Student: What is the starting design, and how does it sit on its target?

The target is a RelE/ParE family toxin from a type II toxin-antitoxin system of Brevundimonas sp.: MLTLVVAPRARTQIDQLLRQSQTQFGEAAADRYRALLLDAFDQLLNDPVPVSARLAPVKRTAWMFHLRHVRARKAASERVASPRHFIVYRHDEVRLEIVQVLDDRMDLETRLS

The binder is an antibody Fv, numbered sequentially along each chain: VH: QVQLQQSDAELVKPGASVKISCKASGYSFSDSIIHWVKQKPEQGLEWIGYILPALEMVKYNEKFKGKATLTADKSSSTAYMQLNSLTSEDSAVYFCKMESGGYWGQGTTLTVSS VL: DIVMTQSQKFMSTSLGNRVSVTCKASQNIGSNLAWFQQKPGQSPKTLIYSASNRQSGVPDRFTGSGSGTDFTLTINNVQSEDLAEYFCQQYYIPPYTFGGGTKLEIK

Predicted starting complex, target first:
């Protein structure tokens, strides 16, 4: 099984995302986004190259997976209505590394360099 | 060599709380998801939830929300599960399991008796 | 919740035989299935992940097969140390449910 690694930059970005979600939309919304992220990590650990993933657009060997492609939870009250982030990650035969978590409106060239 | 060492068996009264520990050695604790599993005699296995220590994020089986609280201490490489408002239905063996490598703790027997 | 069914609660076999333990999911789980062995008085041991991948240190006489809803753990050349209970678990959608177990006896 692959080892999950969350890089320091990704940890900071996830913390900021969750704090903003809590501040703007309350604890329940932050909890749903937290669950969405964990579901994404589980999916990528099980299949590191899903059909919805793509190589990053710059001179990087990283992959990108948009959170909209996470399998929806059965109960609508547990879902994030409009996921707005990419997971930027790398993988090999032993590890899955979460490198960044970026808003889908950001300039990816600047953020991925 | 990876080892998951769990805390000793507990005998407690109904209504109490207990905190079971799972200490990892020989592996990077923050890099692995730690699952918790309940086994009652003759009833098989139930998944309780997991913790990702690097982010201190948890996922629960809905059945165990409010019953179980999962935490971790990265500095001591130890995961914890607290069980609240104990009843006889909570009497079981509880295992921690490291997702990476598939290693299991030795189990912690909890007996809830009046 | 996804129900995992192991229809055989008990199986009996002789040394050297081949035995197959089955597990059925109530919905398509792809290959998101693990098999565990639990010997009397011990904690479980992971045998198979991703339906067919042997965990490191597991003898090659254990093989996993299947995808979707129907899964099989095959034990070739059964040894005395294979006396155990065998469980499947799905990890496709939470809660990650286990099968009820199959106890293997060796005559």
């Amino acid at each position: 099984m692959l080892t999950l690694v969350v890089a320091p930059r990704a940890r900071t970005q996830i913390d900021q995302l969750l704090r903003q979600s809590q501040t703007q939309f309350g604890e329940a919304a932050a909890d749903r986004y937290r669950a969405l992220l964990l579901d994404a990590f589980d999916q990528l650990l099980n299949d590191p190259v899903p059909v919805s993933a793509r190589l990053a657009p710059v001179k990087r060997t990283a992959w990108m997976f948009h959170l909209r492609h996470v399998r929806a939870r059965k109960a609508a009250s547990e879902r994030v209505a409009s996921p707005r982030h990419f997971i930027v990650y790398r993988h090999d035969e032993v590890r899955l590394e979460i490198v960044q978590v970026l808003d889908d409106r950001m300039d990816l060239e600047t953020r991925l360099s | 060599q990876v080892q998951l060492q769990q805390s000793d068996a507990e005998l407690v009264k109904p209504g109490a709380s207990v905190k079971i520990s799972c200490k990892a050695s020989g592996y990077s604790f923050s890099d692995s998801i730690i699952h918790w599993v309940k086994q009652k005699p003759e009833q098989g296995l139930e998944w309780i939830g997991y913790i990702l220590p690097a982010l201190e994020m948890v996922k629960y089986n809905e059945k165990f929300k409010g019953k179980a609280t999962l935490t971790a201490d990265k500095s001591s490489s130890t995961a914890y599960m607290q069980l609240n408002s104990l009843t006889s239905e909570d009497s079981a063996v509880y295992f921690c399991k490291m997702e990476s490598g598939g290693y299991w703790g030795q189990g912690t027997t909890l007996t809830v008796s009046s | 919740d996804i129900v995992m069914t192991q229809s055989q609660k008990f199986m009996s076999t002789s040394l050297g035989n081949r035995v197959s333990v089955t597990c059925k999911a109530s919905q398509n789980i792809g290959s998101n299935l693990a098999w565990f062995q639990q010997k009397p008085g011990q904690s479980p041991k992971t045998l198979i992940y991703s339906a067919s991948n042997r965990q490191s240190g597991v003898p090659d006489r254990f093989t996993g097969s299947g995808s979707g809803t129907d899964f099989t753990l095959t034990i070739n050349n059964v040894q005395s140390e294979d006396l155990a209970e065998y469980f499947c678990q799905q990890y496709y959608i939470p809660p990650y449910t286990f099968g009820g177990g199959t106890k293997l006896e060796i005559k």

Tutor: Heavy CDR-H2 covers a largely hydrophobic patch, with heavy Leu52, Leu55 and Met57 against target residues including Leu4, Ile14, Leu38 and Phe41. Heavy Tyr50 and light Tyr96 hydrogen-bond to target Asp42, while heavy Lys59 forms salt bridges with target Asp39 and Asp42. The light chain also reaches target Met1, Asn46 and Arg71. All structures and outcomes here are computed rather than measured.

Student: Heavy Tyr27, in CDR-H1, has no steady target contact. In the model, does Tyr27Ser tighten or loosen the complex?

Tutor: It loosens the modelled complex greatly, leaving no reliable pose. Contacts don't explain this; the ring may support the loop's shape.

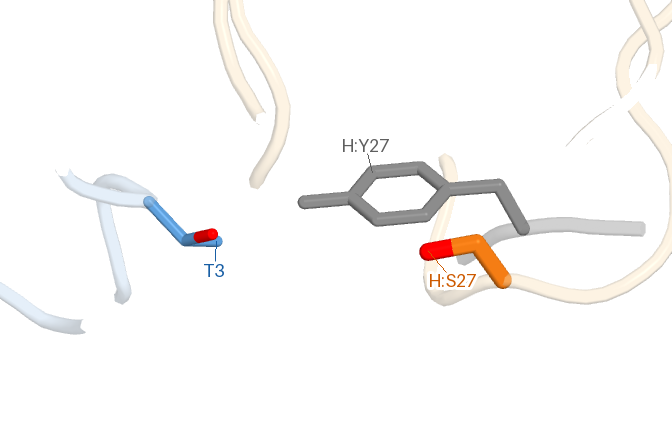
Heavy Tyr27Ser near target Thr3, with the old side chain gray, the new one orange and target residues blue. In every panel, a dashed line is a polar contact in that particular model; only those that persist from model to model count as bonds in the text.

Student: Heavy Met57 rests against target Arg34 and Leu38. I need a candidate at least as good as the working design. Does Met57Leu clear that bar?

Tutor: No, it is predicted to fall far short, with no dependable placement. Leucine is also hydrophobic, but its branching may fit poorly where flexible methionine lies.

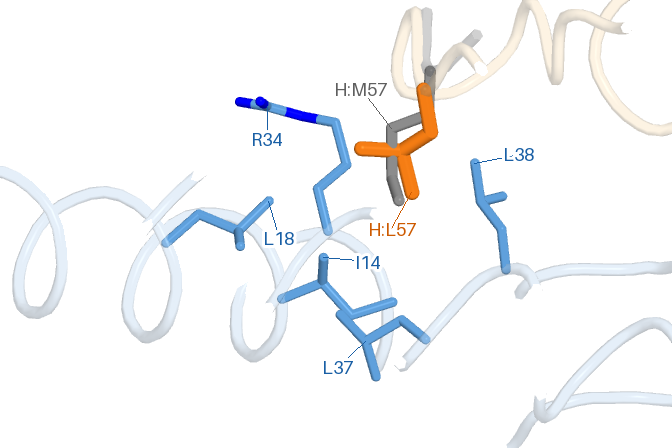
Heavy Met57Leu with target Ile14, Leu18, Arg34, Leu37 and Leu38.

Student: Assume that methionine becomes glutamine, Met57Gln. Is binding predicted to drop?

Tutor: Yes, sharply, and the pose is again uncertain. Glutamine has similar reach but a polar tip, so the site probably wants both methionine's shape and its nonpolar character.

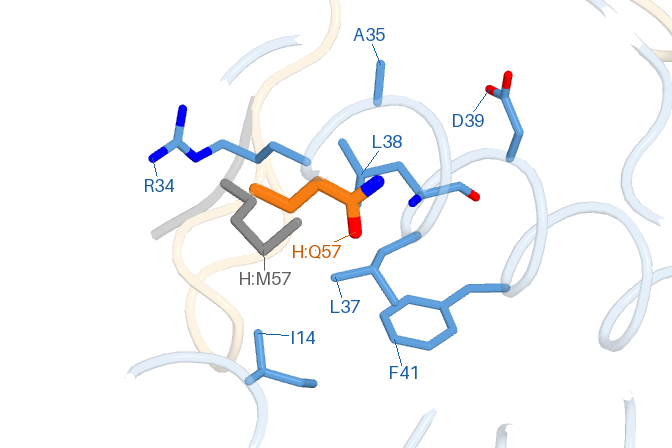
Heavy Met57Gln laid onto the earlier design's pose, with target residues including Arg34, Leu37 and Leu38.

Student: Heavy Leu52 nestles against target Leu4 and Phe41. How does Leu52Asn bind compared with the working design?

Tutor: Far more weakly, by prediction, without a settled pose. An amide probably pays to shed its water against these greasy neighbors.

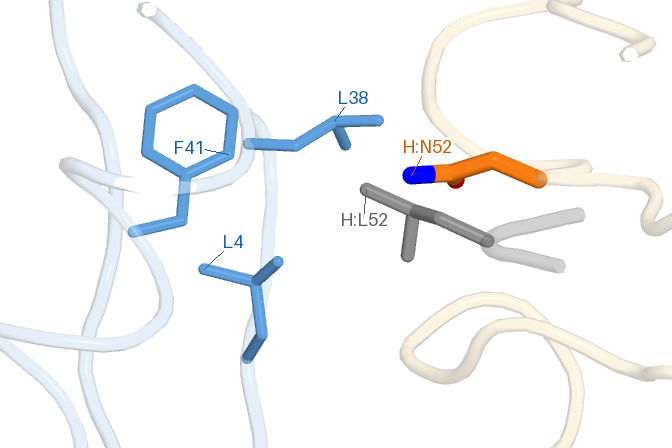
Heavy Leu52Asn with target Leu4, Leu38 and Phe41.

Student: Is binding preserved with Leu52Ala at that same spot?

Tutor: No, predicted binding is greatly reduced, and no convincing pose emerges. A methyl group is probably too short to fill the space.

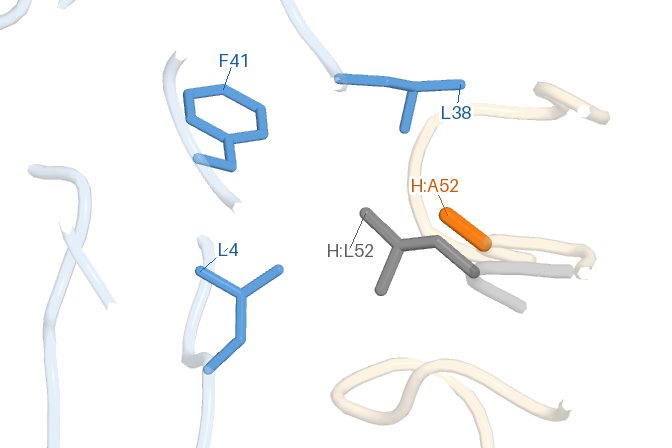
Heavy Leu52Ala with target Leu4, Leu38 and Phe41.

Student: Is heavy Leu52Met likely to be harmful?

Tutor: Yes, it is predicted to be very harmful, again with no trustworthy pose. Hydrophobicity alone seems insufficient; leucine's compact, branched shape may matter too.

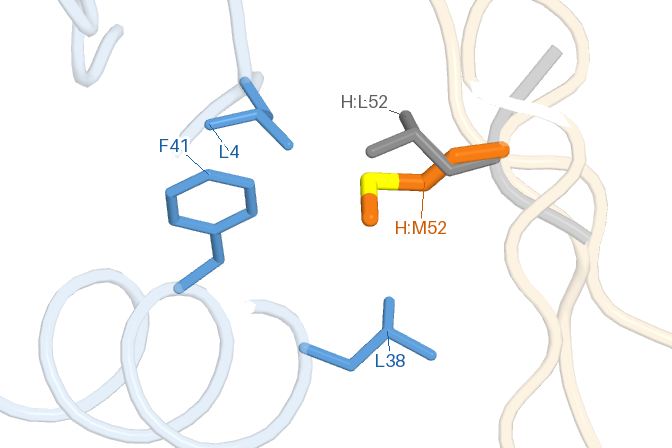
Heavy Leu52Met with target Leu4, Leu38 and Phe41.

Student: Light Ile93, in CDR-L3, makes no lasting target contact. Does Ile93Phe tighten or loosen the modelled complex?

Tutor: It tightens it in the model, and joins the working design. The ring lies against target Arg71, Ala72 and Arg73, probably reaching a loop that isoleucine cannot and offering arginine a flat face.

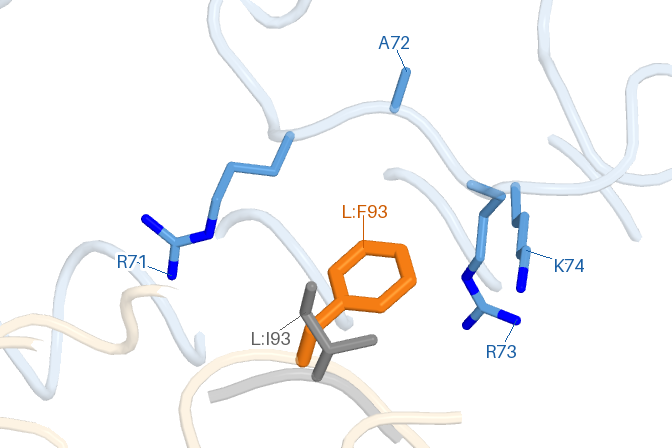
Light Ile93Phe with target Arg71, Ala72, Arg73 and Lys74.

Student: Heavy Val58 only grazes target Leu38. Does Val58Leu at least match the working design?

Tutor: No, the prediction falls far below it and gives no reliable pose. So faint a contact explains little; leucine may disturb the strand bearing heavy Met57 and Lys59.

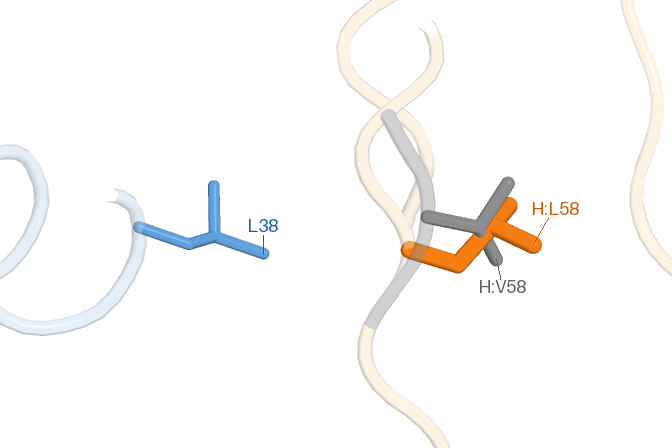
Heavy Val58Leu with target Leu38.

Student: Heavy Tyr50 presses on target Leu38 and Asp42, hydrogen-bonding to the latter. With Tyr50Trp, is binding predicted to drop?

Tutor: Yes, steeply, and the model cannot place the candidate with confidence. Tryptophan lacks the hydroxyl and may crowd the site.

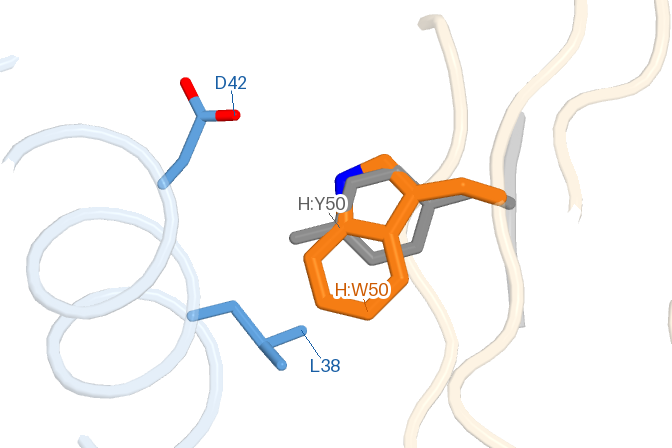
Heavy Tyr50Trp with target Leu38 and Asp42.

Student: Heavy Ser30, in CDR-H1, has no consistent target partner. How does Ser30Ile compare with the working design?

Tutor: It is predicted to bind more tightly, and is carried forward. Isoleucine leans on target Arg11, probably using arginine's nonpolar stem. Heavy Asp31, Ile33 and Ala54 also gain contacts with target Val5, Leu4 and Val6 respectively, suggesting a closer fit along that strand.

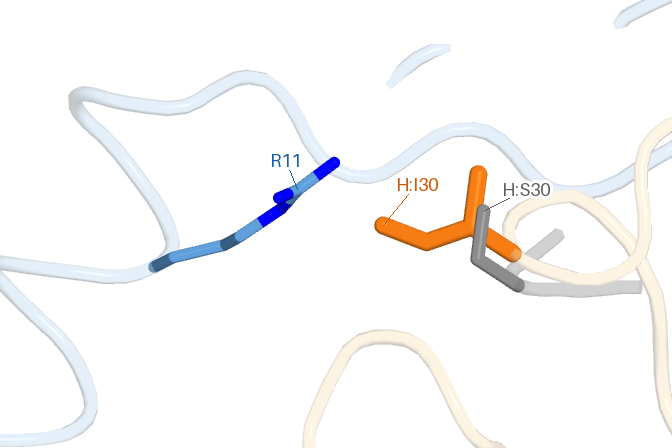
Heavy Ser30Ile with target Arg11.

Student: Back at heavy Tyr50, beside target Leu38 and Asp42, is binding preserved with Tyr50Val?

Tutor: No, predicted binding is reduced. Valine keeps Leu38 but loses Asp42, hydrogen bond included, which probably contributes. Other contacts shift too: heavy Met57 gains target Leu37, for example, while heavy Ile30 loses Arg11 and heavy Leu55 loses Ile14.

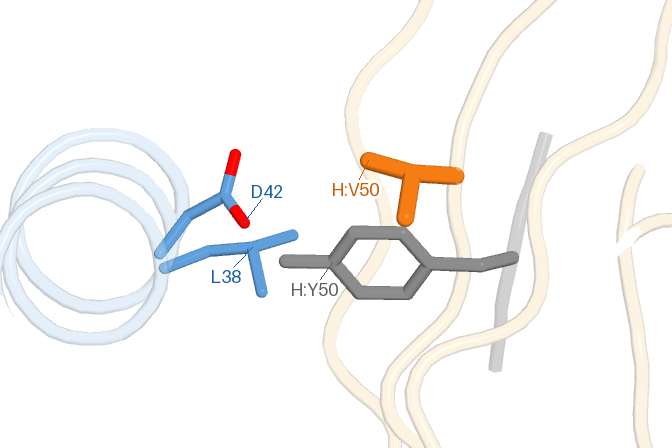
Heavy Tyr50Val with target Leu38 and Asp42.

Student: With heavy Ile30 now present, is Tyr50Trp likely to be harmful?

Tutor: Yes, it is still predicted to be very harmful, with no dependable pose. Tyrosine's size and hydroxyl together seem to suit this site.

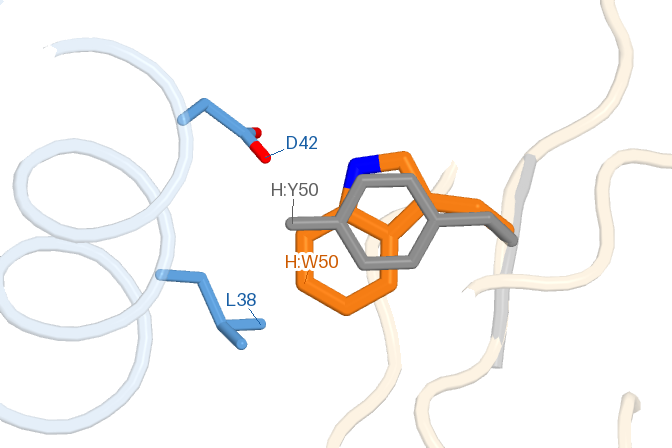
Heavy Tyr50Trp laid onto the earlier design's pose, with target Leu38 and Asp42.

Student: Heavy Leu52 still touches target Leu4 and Phe41. Does Leu52Gln tighten or loosen the modelled complex?

Tutor: It loosens it in the model. Glutamine keeps Leu4 but loses Phe41, and heavy Ala54 leaves target Val6. A polar tip probably suits this patch poorly. The setback is milder than for earlier edits here, but the working design has changed since.

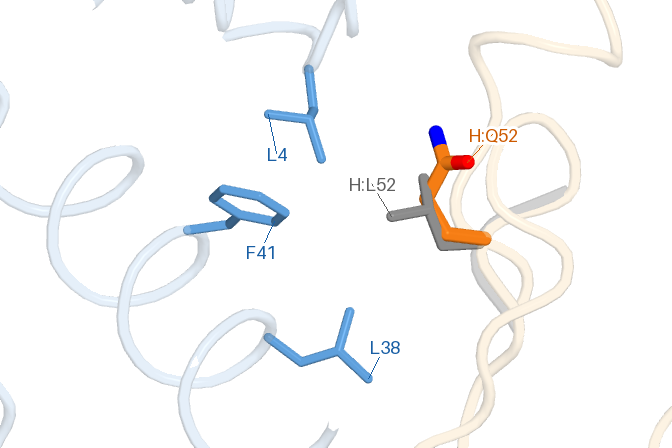
Heavy Leu52Gln with target Leu4, Leu38 and Phe41.

Student: In the current working design, heavy Tyr27 hydrogen-bonds to target Thr3. Does Tyr27Phe measure up?

Tutor: Yes, it is predicted to roughly match, so tyrosine stays. Phenylalanine has no steady target contact, making the hydrogen bond look dispensable. Given the serine result, the ring is probably what counts.

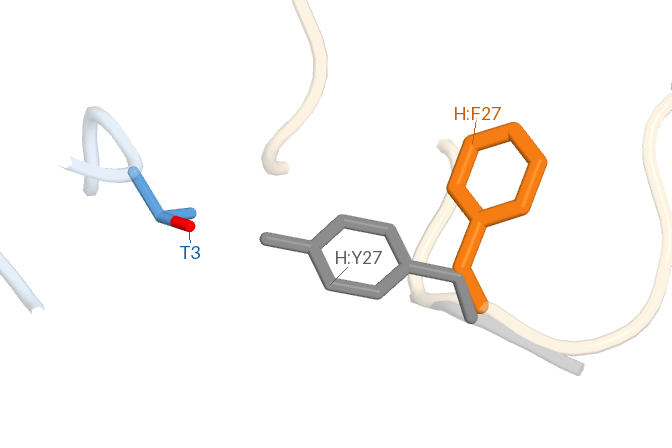
Heavy Tyr27Phe with target Thr3.

Student: Light Tyr92 rests on target Arg71 and shares a backbone hydrogen bond with it. Assuming Tyr92Asp, is binding predicted to drop?

Tutor: No, it is predicted to rise, and the working design takes this edit. Aspartate keeps the backbone bond and adds a salt bridge with Arg71. That charge pairing apparently outweighs losing light Asn32's hydrogen bond to target Asn46 and light Phe93's contact with Arg73.

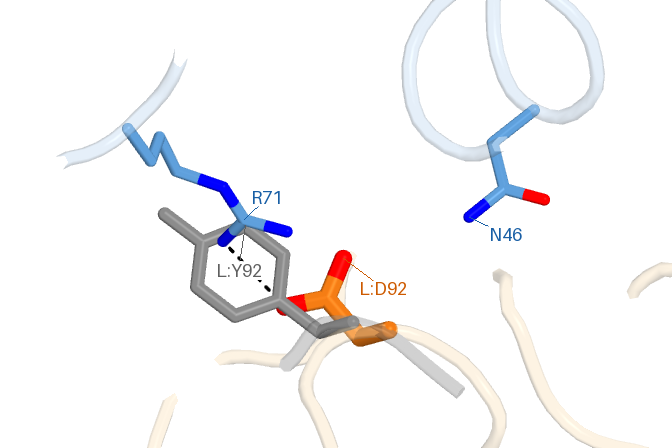
Light Tyr92Asp with target Asn46 and Arg71.

Student: Light Tyr49, in the framework, touches target Met1 and hydrogen-bonds to its backbone. How does Tyr49Phe compare?

Tutor: Its predicted binding is about the same, so tyrosine remains. The ring still meets Met1, and the lost hydrogen bond seems to matter little.

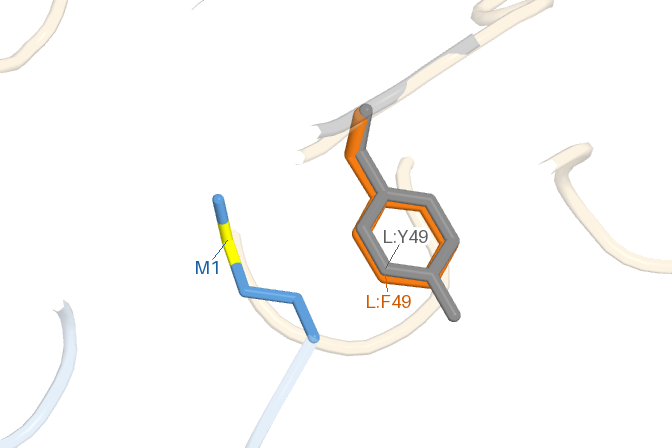
Light Tyr49Phe with target Met1.

Student: Light Gly30, in CDR-L1, makes no stable target contact. Is binding preserved with Gly30Arg?

Tutor: Yes, essentially preserved in the prediction, and glycine is retained. The arginine brings a like charge near target Arg71, but its flexibility and the surrounding water may soften the repulsion.

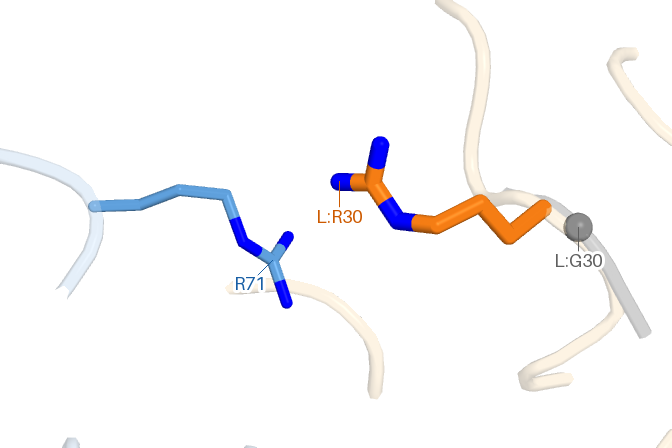
Light Gly30Arg with target Arg71.

Student: Which design is best overall?

Tutor: The one combining light Ile93Phe, heavy Ser30Ile and light Tyr92Asp. It is predicted to bind far better than the start, with a confidently modelled interface: VH: QVQLQQSDAELVKPGASVKISCKASGYSFIDSIIHWVKQKPEQGLEWIGYILPALEMVKYNEKFKGKATLTADKSSSTAYMQLNSLTSEDSAVYFCKMESGGYWGQGTTLTVSS VL: DIVMTQSQKFMSTSLGNRVSVTCKASQNIGSNLAWFQQKPGQSPKTLIYSASNRQSGVPDRFTGSGSGTDFTLTINNVQSEDLAEYFCQQYDFPPYTFGGGTKLEIK

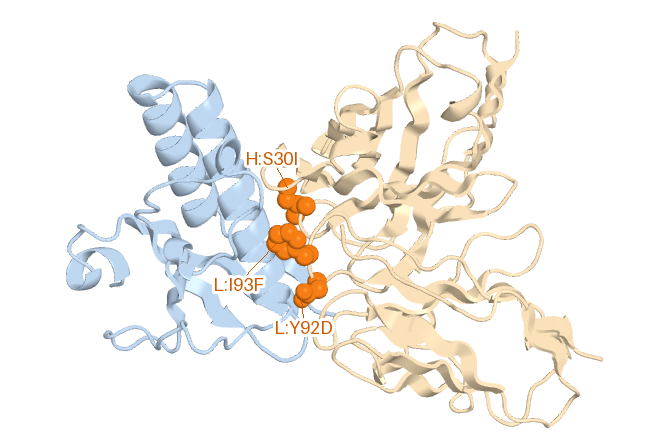
The whole final complex, with the target pale blue, the binder pale orange and side chains that differ from the start as orange spheres.

Student: What does this target want from a binder?

Tutor: The predictions favor closely fitted hydrophobic side chains at the center: heavy Leu52 against target Leu4 and Phe41, and heavy Met57 against Arg34 and Leu38. Target Asp42 favors heavy Tyr50, with its ring and hydroxyl. Heavy Leu55, heavy Lys59 and light Tyr96 also serve this region, though no edit tests them.

At the edges, the predictions favor isoleucine at heavy 30 against target Arg11, and aspartate at light 92 with phenylalanine at light 93 around Arg71. Either tyrosine or phenylalanine serves at heavy 27 and light 49.

They argue against polar or differently shaped replacements at heavy 52 and 57, tryptophan or valine at heavy 50, leucine at heavy 58, and removing the ring at heavy 27.